A binder for this site on the thioesterase from Aeromicrobium sp. PE09-221 has two kinds of chemistry to satisfy. An exposed strand offers backbone hydrogen bonds among polar and charged side chains, while the neighbouring helix presents a nonpolar, alanine-rich face. All structures and binding outcomes here are computed, and none has been checked by experiment.

Target sequence: MPIPADHARWWSTTMPVWRTSVDVLGHMTAAHYAAIYEEVSMEFFSAITGQEDPSYVNAQTTIDYRREVLHRLSPIEIRVAITRMDDSSFEMTMVLLNREQSVCSMARNHYVAWDRFERGRRSLTASEYRALQEHLAIQQE

Starting minibinder: MFAKVLELLADIDPFAFEEPTTALVKVGDEGAIYLHKERIEEDGEPVRRITLNGFYTREDLDAFLS

Structure prediction before any mutation:
């Protein structure tokens, strides 16, 4: 997936790279990238909706690995935006940068609003839709 | 479902794989994860990509497999 031109304007968070997150060659494993993106996505949802565990299911995740993240280039920054949405689903795009501001990885998650009681798809609430829409990226078609 | 994702990724070095591969793994009674990894080129640079599809109902899984 191409690097979004507007990612510097996105919501962002930072975190350290732990020594236990790197292999014997000093770089992060595939599982650790996925763990970071999961944690960041929950932080994002909490920040924009006030819900720590919103009822969305992740139907698809795509992770691009561009450059190694080395422990010495900690901390990392993760930038988040909504890149597509409709009345019941949305696409979240995340960009991971090292301390030198190099794009090391990207993730794209397709979320579907989920009714835990009915165990099926639901529409986004008006409140959810507005919160997500406020973080809609500039179209990069 | 996420615990299984971490398990599937635990032994993958994201900068060492060359061959495209796929896997389909059941999760619980009704769920599954489809994993695909590939090496691609984007803007003249190599990029390694892992795609994970999560299926939460048997209906959705059956539709994907058809």
């Amino acid at each position: 997936m191409p690097i979004p031109a507007d990612h510097a304007r996105w919501w962002s968070t930072t975190m350290p790279v732990w020594r236990t997150s790197v292999d014997v060659l000093g770089h992060m494993t595939a599982a650790h990238y996925a763990a970071i993106y999961e944690e960041v996505s929950m932080e994002f949802f909490s920040a924009i909706t006030g819900q720590e565990d919103p009822s969305y299911v992740n139907a698809q995740t795509t992770i691009d690995y561009r450059r190694e993240v080395l422990h010495r280039l900690s901390p990392i920054e993760i930038r988040v935006a909504i890149t597509r949405m409709d009345d019941s689903s949305f696409e979240m795009t995340m960009v991971l940068l090292n301390r030198e501001q190099s794009v090391c990885s990207m993730a794209r998650n397709h979320y579907v609003a989920w009714d835990r009681f009915e165990r099926g798809r639901r529409s986004l609430t008006a409140s959810e839709y507005r919160a997500l829409q406020e973080h809609l990226a500039i179209q990069q078609e | 479902m996420f615990a299984k994702v971490l398990e599937l990724l635990a032994d993958i070095d994201p900068f060492a794989f060359e061959e495209p591969t796929t896997a389909l793994v059941k999760v619980g009674d009704e769920g599954a994860i489809y994993l695909h990894k590939e090496r691609i080129e984007e803007d003249g640079e190599p990029v390694r990509r892992i795609t994970l599809n999560g299926f939460y109902t048997r209906e959705d899984l059956d539709a994907f497999l058809s």

The binder lays its first helix against the target's alanines and pairs its third strand with the target strand running from Ala59 to Tyr65. Each trial alters the best design so far, called the parent. Residues belong to the binder unless identified as the target's.

Trial 1 makes T51S in the pairing strand, where Thr51 rests against target Gln60. With this substitution, binding is likely to be poorer, and the parent stays. Ser51 only grazes target Gln60, Thr61 and Thr62, and the loop residues Ile12 and Asp13 lose contacts too. Threonine's extra methyl group probably helps both by filling space and by favoring a strand conformation.

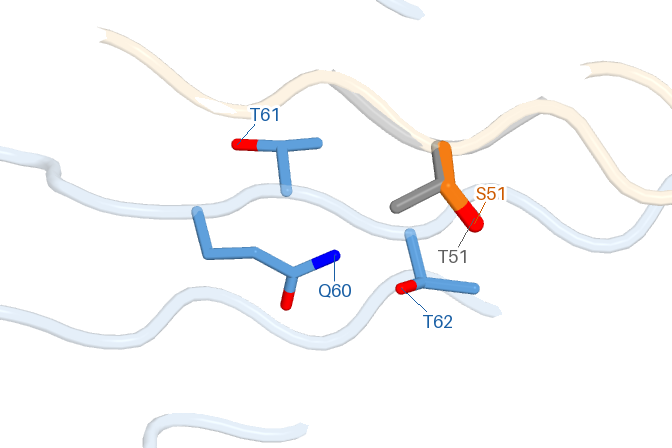
T51S beside target Gln60, Thr61 and Thr62, with the old side chain gray, the new one orange and target residues blue. These views use one predicted model apiece and draw its polar contacts as dashes; only those that persist from model to model count as bonds in the text.

Trial 2 combines A10Y/P14L/E42D. Ala10 brushes target Ala31, Pro14 lies against target Thr29, Ala30 and Tyr65, and Glu42 engages target Met1 and Arg66. Predicted affinity is maintained, and the parent is unchanged. Tyr10 remains marginal, Leu14 still meets target Ala30 and Tyr65, and Asp42 keeps the hydrogen bond and salt bridge that glutamate makes. The replacements seem to do much the same jobs.

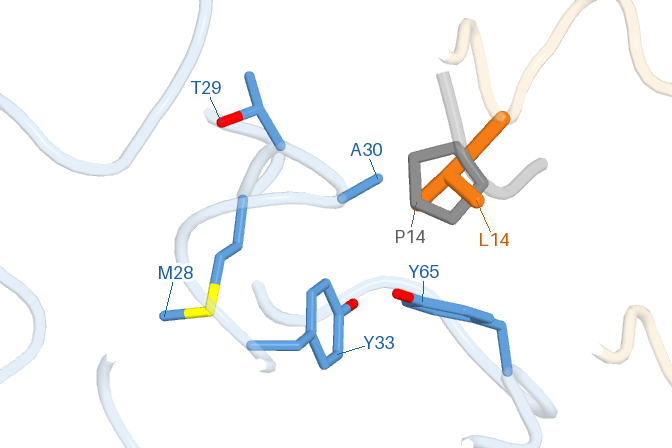
P14L with target Thr29, Ala30 and Tyr65.

Trial 3 makes G54M at the end of the pairing strand, where Gly54 shares a backbone hydrogen bond with target Ala59. This binder is predicted to outperform the parent and takes its place. Met54 keeps the bond and stretches across target Asn58, Ala59, Gln60 and Thr61, while Leu52 settles against target Thr61. The likely gain is that a flexible, nonpolar side chain covers surface that glycine leaves bare.

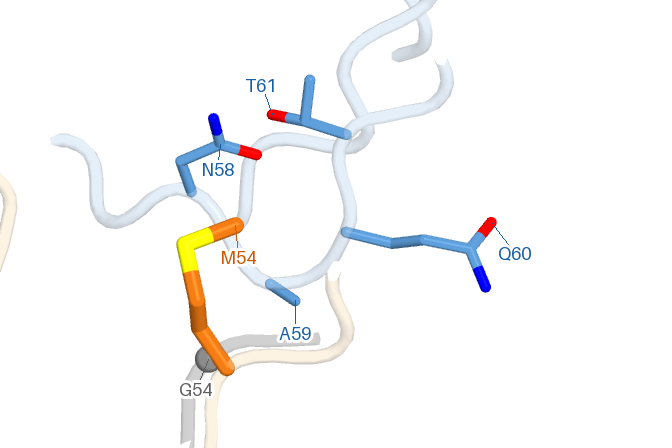
G54M with target Asn58, Ala59, Gln60 and Thr61.

Trial 4 makes F15D in a loop, where Phe15 spans target Tyr65, Arg66, Arg67 and Glu68. Modelled engagement is comparable to that of the parent, which is retained. Asp15 touches only target Glu68, bringing two negative charges together. The contacts do not explain why this costs so little.

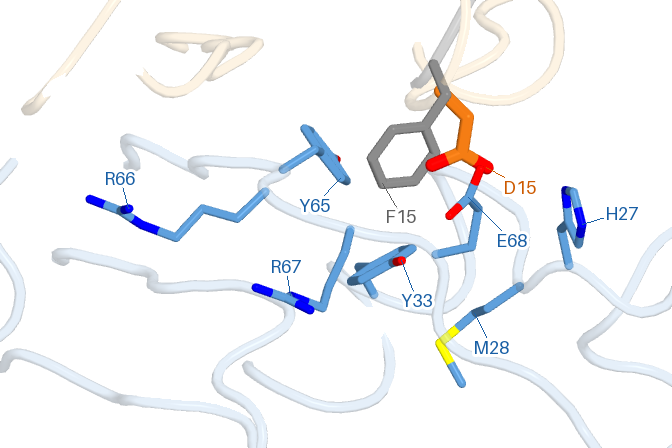
F15D with target Tyr65, Arg66, Arg67 and Glu68.

Trial 5 makes R49Y. Arg49, in the pairing strand, leans on target Thr62 and forms a salt bridge with target Asp64. With tyrosine there, binding is likely to be comparable, so arginine stays. Tyr49 contacts target Met1, Thr62 and Asp64 and hydrogen bonds to the backbone of that methionine. The new contacts may offset the lost salt bridge, or the bridge may be worth little.

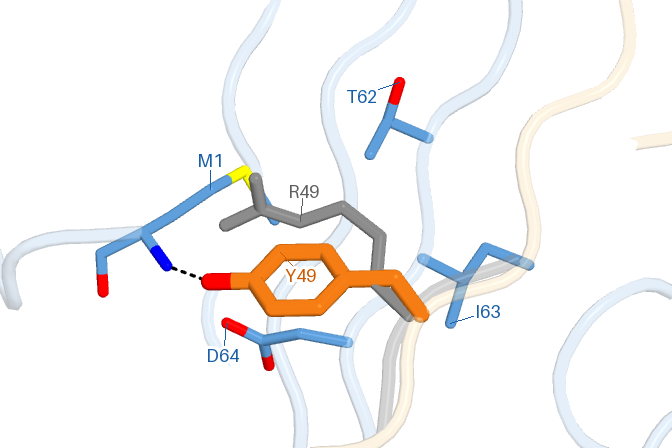
R49Y with target Met1, Thr62 and Asp64.

Trial 6 combines F2R/V47K/T51L. Phe2 in the helix covers target Ala34, Ala35 and Glu38, Val47 meets target Asp64 and Arg66, and Thr51 meets target Gln60. Computed affinity holds level, and the set is not adopted. Arg2 trades the alanines for a salt bridge with target Glu38, and Leu51 preserves threonine's contact. Lys47 puts a positive charge near target Arg66, which loses its salt bridge to binder Glu42. Gains and losses may cancel.

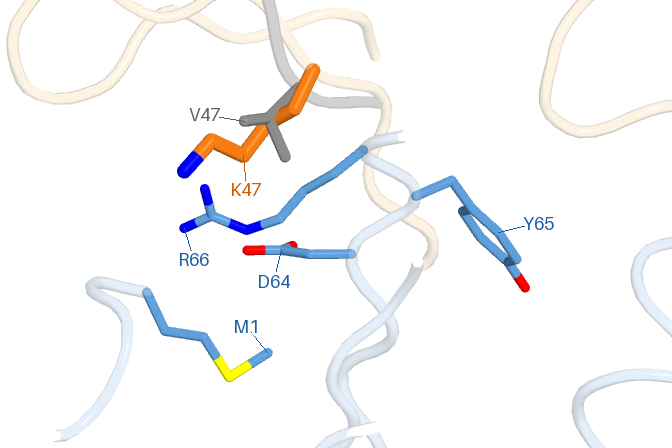
V47K with target Asp64, Tyr65 and Arg66.

Trial 7 makes N53R, replacing a strand asparagine that hydrogen bonds to target Gln60 in the parent. The variant is expected to perform like the parent and is set aside. Arg53 lies against the same glutamine without the bond, which suggests that this bond contributes little.

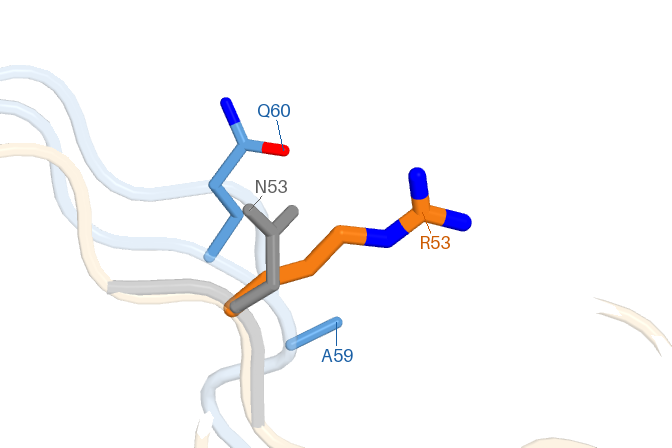
N53R with target Ala59 and Gln60.

Trial 8 makes L9R in the helix, where Leu9 sits on target Ala30 and Ala31. Predicted engagement is greatly reduced, and leucine stays. Arg9 finds no stable contact, and the binder's pose shifts, with Phe2 leaving target Ala34 and Ala35 for target Asn58 and Gln60. Alanine side chains offer nothing to compensate a buried charge, so arginine probably dislodges the helix.

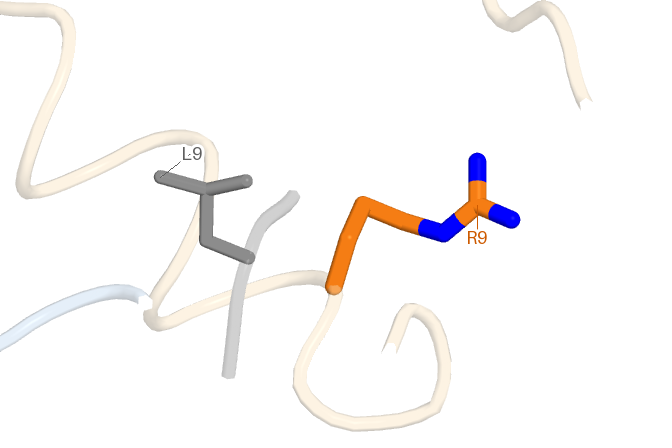
L9R with the old binder laid onto the new pose and no target residue near enough to be drawn.

Trial 9 combines V47A/R48S/I50L along the pairing strand. Val47 touches target Asp64 and Arg66, Arg48 pairs its backbone with target Tyr65, and Ile50 pairs with target Ile63 while touching that tyrosine. If all three are changed, binding is likely to be similar, and the parent stands. Both backbone pairings survive, Ser48 and Leu50 contact target Tyr65, and Ala47 still reaches target Arg66, which gains a salt bridge to binder Asp43. The intact pairing may explain the tolerance.

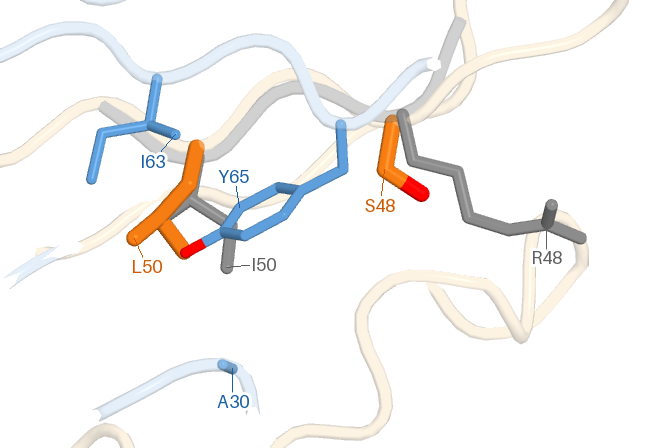
I50L and R48S with target Ala30, Ile63 and Tyr65.

Trial 10 makes R49V, replacing the arginine that meets target Thr62 and Asp64. Predicted affinity is maintained, with no change of parent. Val49 only skims target Thr62, Ile63 and Asp64. Since little replaces the salt bridge here, it appears dispensable, as charge pairs exposed to water often are.

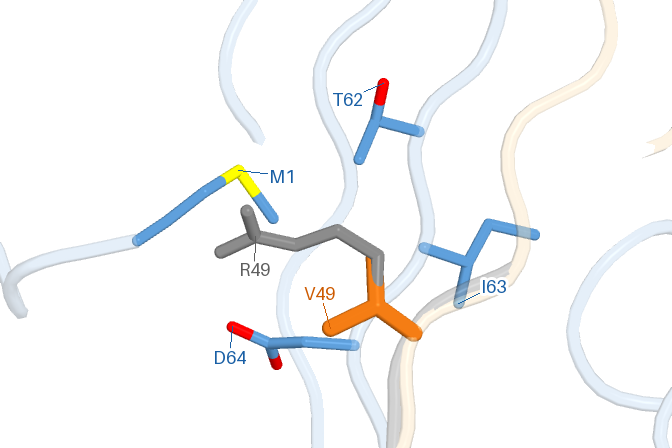
R49V with target Thr62, Ile63 and Asp64.

Trial 11 combines P46V/R48H/T57N. Neither Pro46 in the strand nor Thr57 in a loop has a lasting target contact, while Arg48 pairs with the backbone of target Tyr65. The variant is predicted to outperform the parent, and all three substitutions are carried forward. Val46 brushes target Arg66, His48 keeps the pairing, and Asn57 stays off the target. These contacts do not explain the gain. Valine suits a strand better than proline does, which may help, but no substitution can be credited alone.

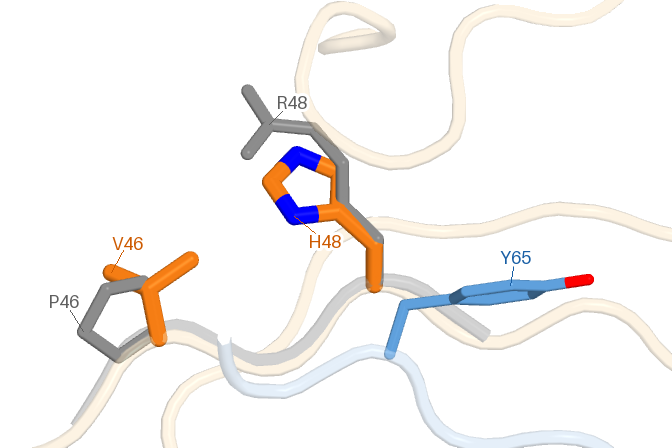
R48H and P46V with target Tyr65.

Trial 12 combines F2Y/L9M/I50V. Phe2 covers target Ala34, Ala35 and Glu38, Leu9 now rests on target Ala31, and Ile50 meets target Ile63 and Tyr65. With these changes, binding is likely to be poorer, so they are dropped. Tyr2 hydrogen bonds to the backbone of target Ala34 and Ala35 in place of nonpolar contact, Met9 reaches target Ala30 and Ala31, and Val50 keeps isoleucine's partners. A hydroxyl on the alanine face or a smaller side chain at position 50 could be responsible, though the effects cannot be separated.

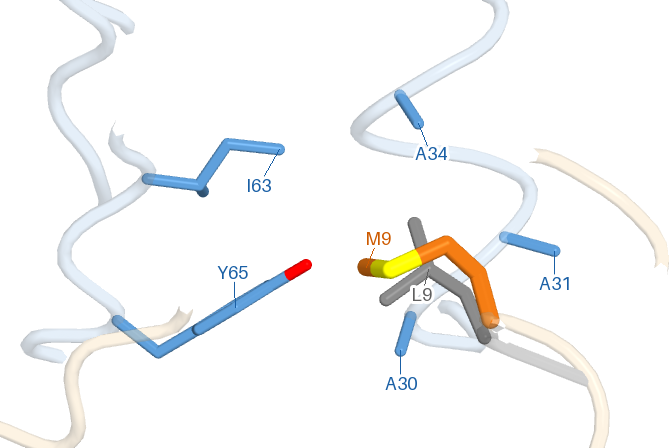
L9M with target Ala30, Ala31 and Ala34.

Trial 13 makes L6I in the helix, where Leu6 lies over target Ala31 and Ala35. Modelled affinity is about the same, and leucine is kept. Ile6 covers the same alanines, so nonpolar bulk may matter more here than where the side chain branches.

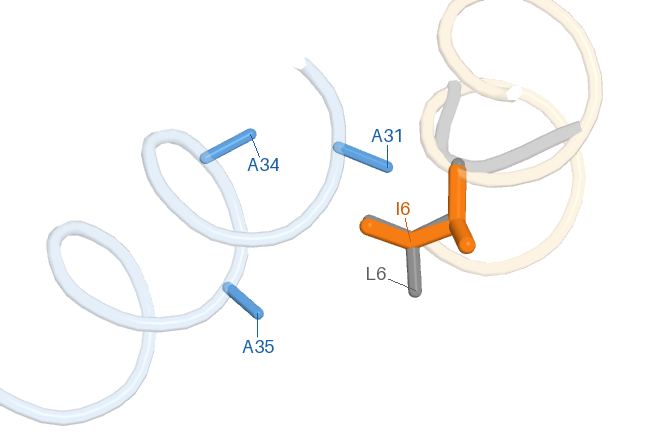
L6I with target Ala31, Ala34 and Ala35.

Trial 14 makes R49K, again at the arginine facing target Thr62 and Asp64. This binder is expected to perform like the parent, which stays. Lys49 reproduces both the contact and the salt bridge, presumably because it too is long and positively charged.

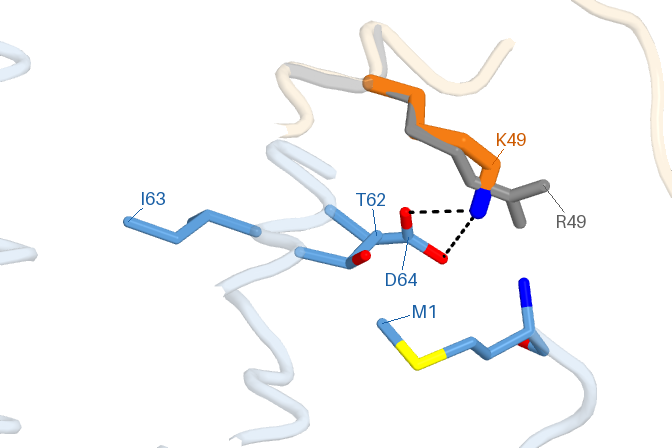
R49K with target Thr62 and Asp64.

Trial 15 combines F15I/V46E/H48V. Phe15 spans target Tyr65 through Glu68, Val46 grazes target Arg66, and His48 pairs with target Tyr65. Computed engagement falls far below the parent's, and the set is discarded. Ile15 reaches only target Glu68, Glu46 brushes target Tyr65, and Val48 retains the backbone bond. Losing the aromatic ring is an unlikely sole cause, since F15D is tolerated in an earlier parent. The strand substitutions, or the three together, may be to blame.

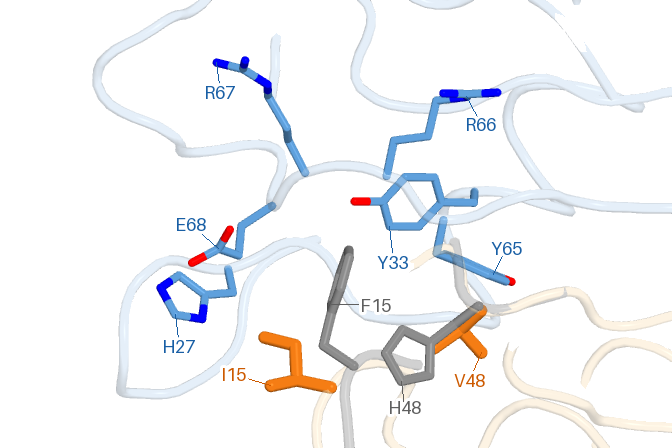
F15I and H48V with target Tyr65, Arg66, Arg67 and Glu68.

Trial 16 combines F2P/R49M/L52Y. Phe2 sits on target Ala34, Ala35 and Glu38, Arg49 meets target Thr62 and Asp64, and Leu52 both pairs with and leans on target Thr61. If these are made, binding is likely to be weaker, so the parent remains. Pro2 loses both alanines, Met49 keeps its neighbours without the salt bridge, and Tyr52 holds target Thr61 while binder Met54 loses it. As position 49 is tolerant, the uncovered alanines or crowding by tyrosine are the more plausible causes.

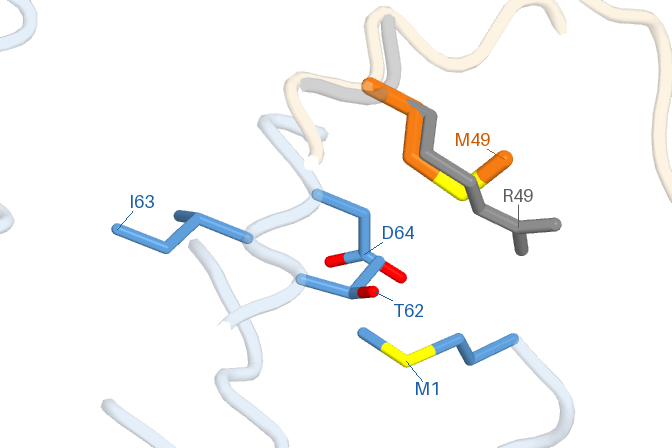
R49M with target Thr62, Ile63 and Asp64.

Trial 17 makes N53Y, replacing the asparagine hydrogen bonded to target Gln60. Predicted affinity is maintained, and the substitution is not taken up. Tyr53 rests against the glutamine much as arginine does, again suggesting that simple contact can stand in for the bond.

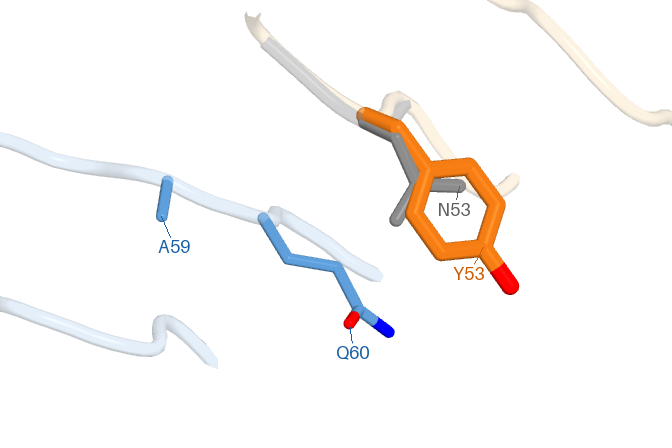
N53Y with target Ala59 and Gln60.

The best design overall comes from trial 11. It carries P46V/R48H/G54M/T57N and is predicted to bind far better than the starting minibinder, with a confidently modelled interface.

Final sequence: MFAKVLELLADIDPFAFEEPTTALVKVGDEGAIYLHKERIEEDGEVVHRITLNMFYNREDLDAFLS

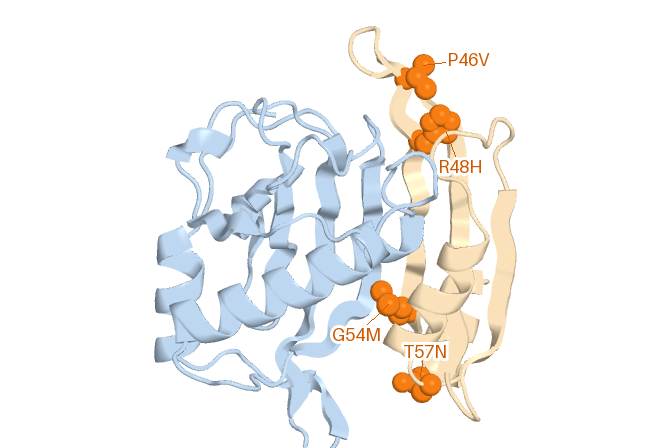
The whole final complex, with the target pale blue, the binder pale orange and the side chains that differ from the start as orange spheres.

The predictions favor a binder strand whose positions 48, 50, 52 and 54 pair through the backbone with target Tyr65, Ile63, Thr61 and Ala59. Methionine in place of glycine at 54 adds nonpolar coverage and is the only gain traced to a single substitution. Position 51 appears to want enough side chain to rest on target Gln60, as threonine or leucine does. Val46, His48 and Asn57 are favored as a set, whereas positions 49 and 53 accept varied chemistry, and Phe15 seems less important than its broad contact implies.

On the target's alanine face, the predictions favor nonpolar side chains: leucine at binder position 9, leucine or isoleucine at 6, and phenylalanine at 2, although arginine at 2 is tolerated in one combination. They argue most strongly against arginine at 9 and the F15I/V46E/H48V set. They also disfavor serine at 51 and the combinations that put tyrosine or proline at 2.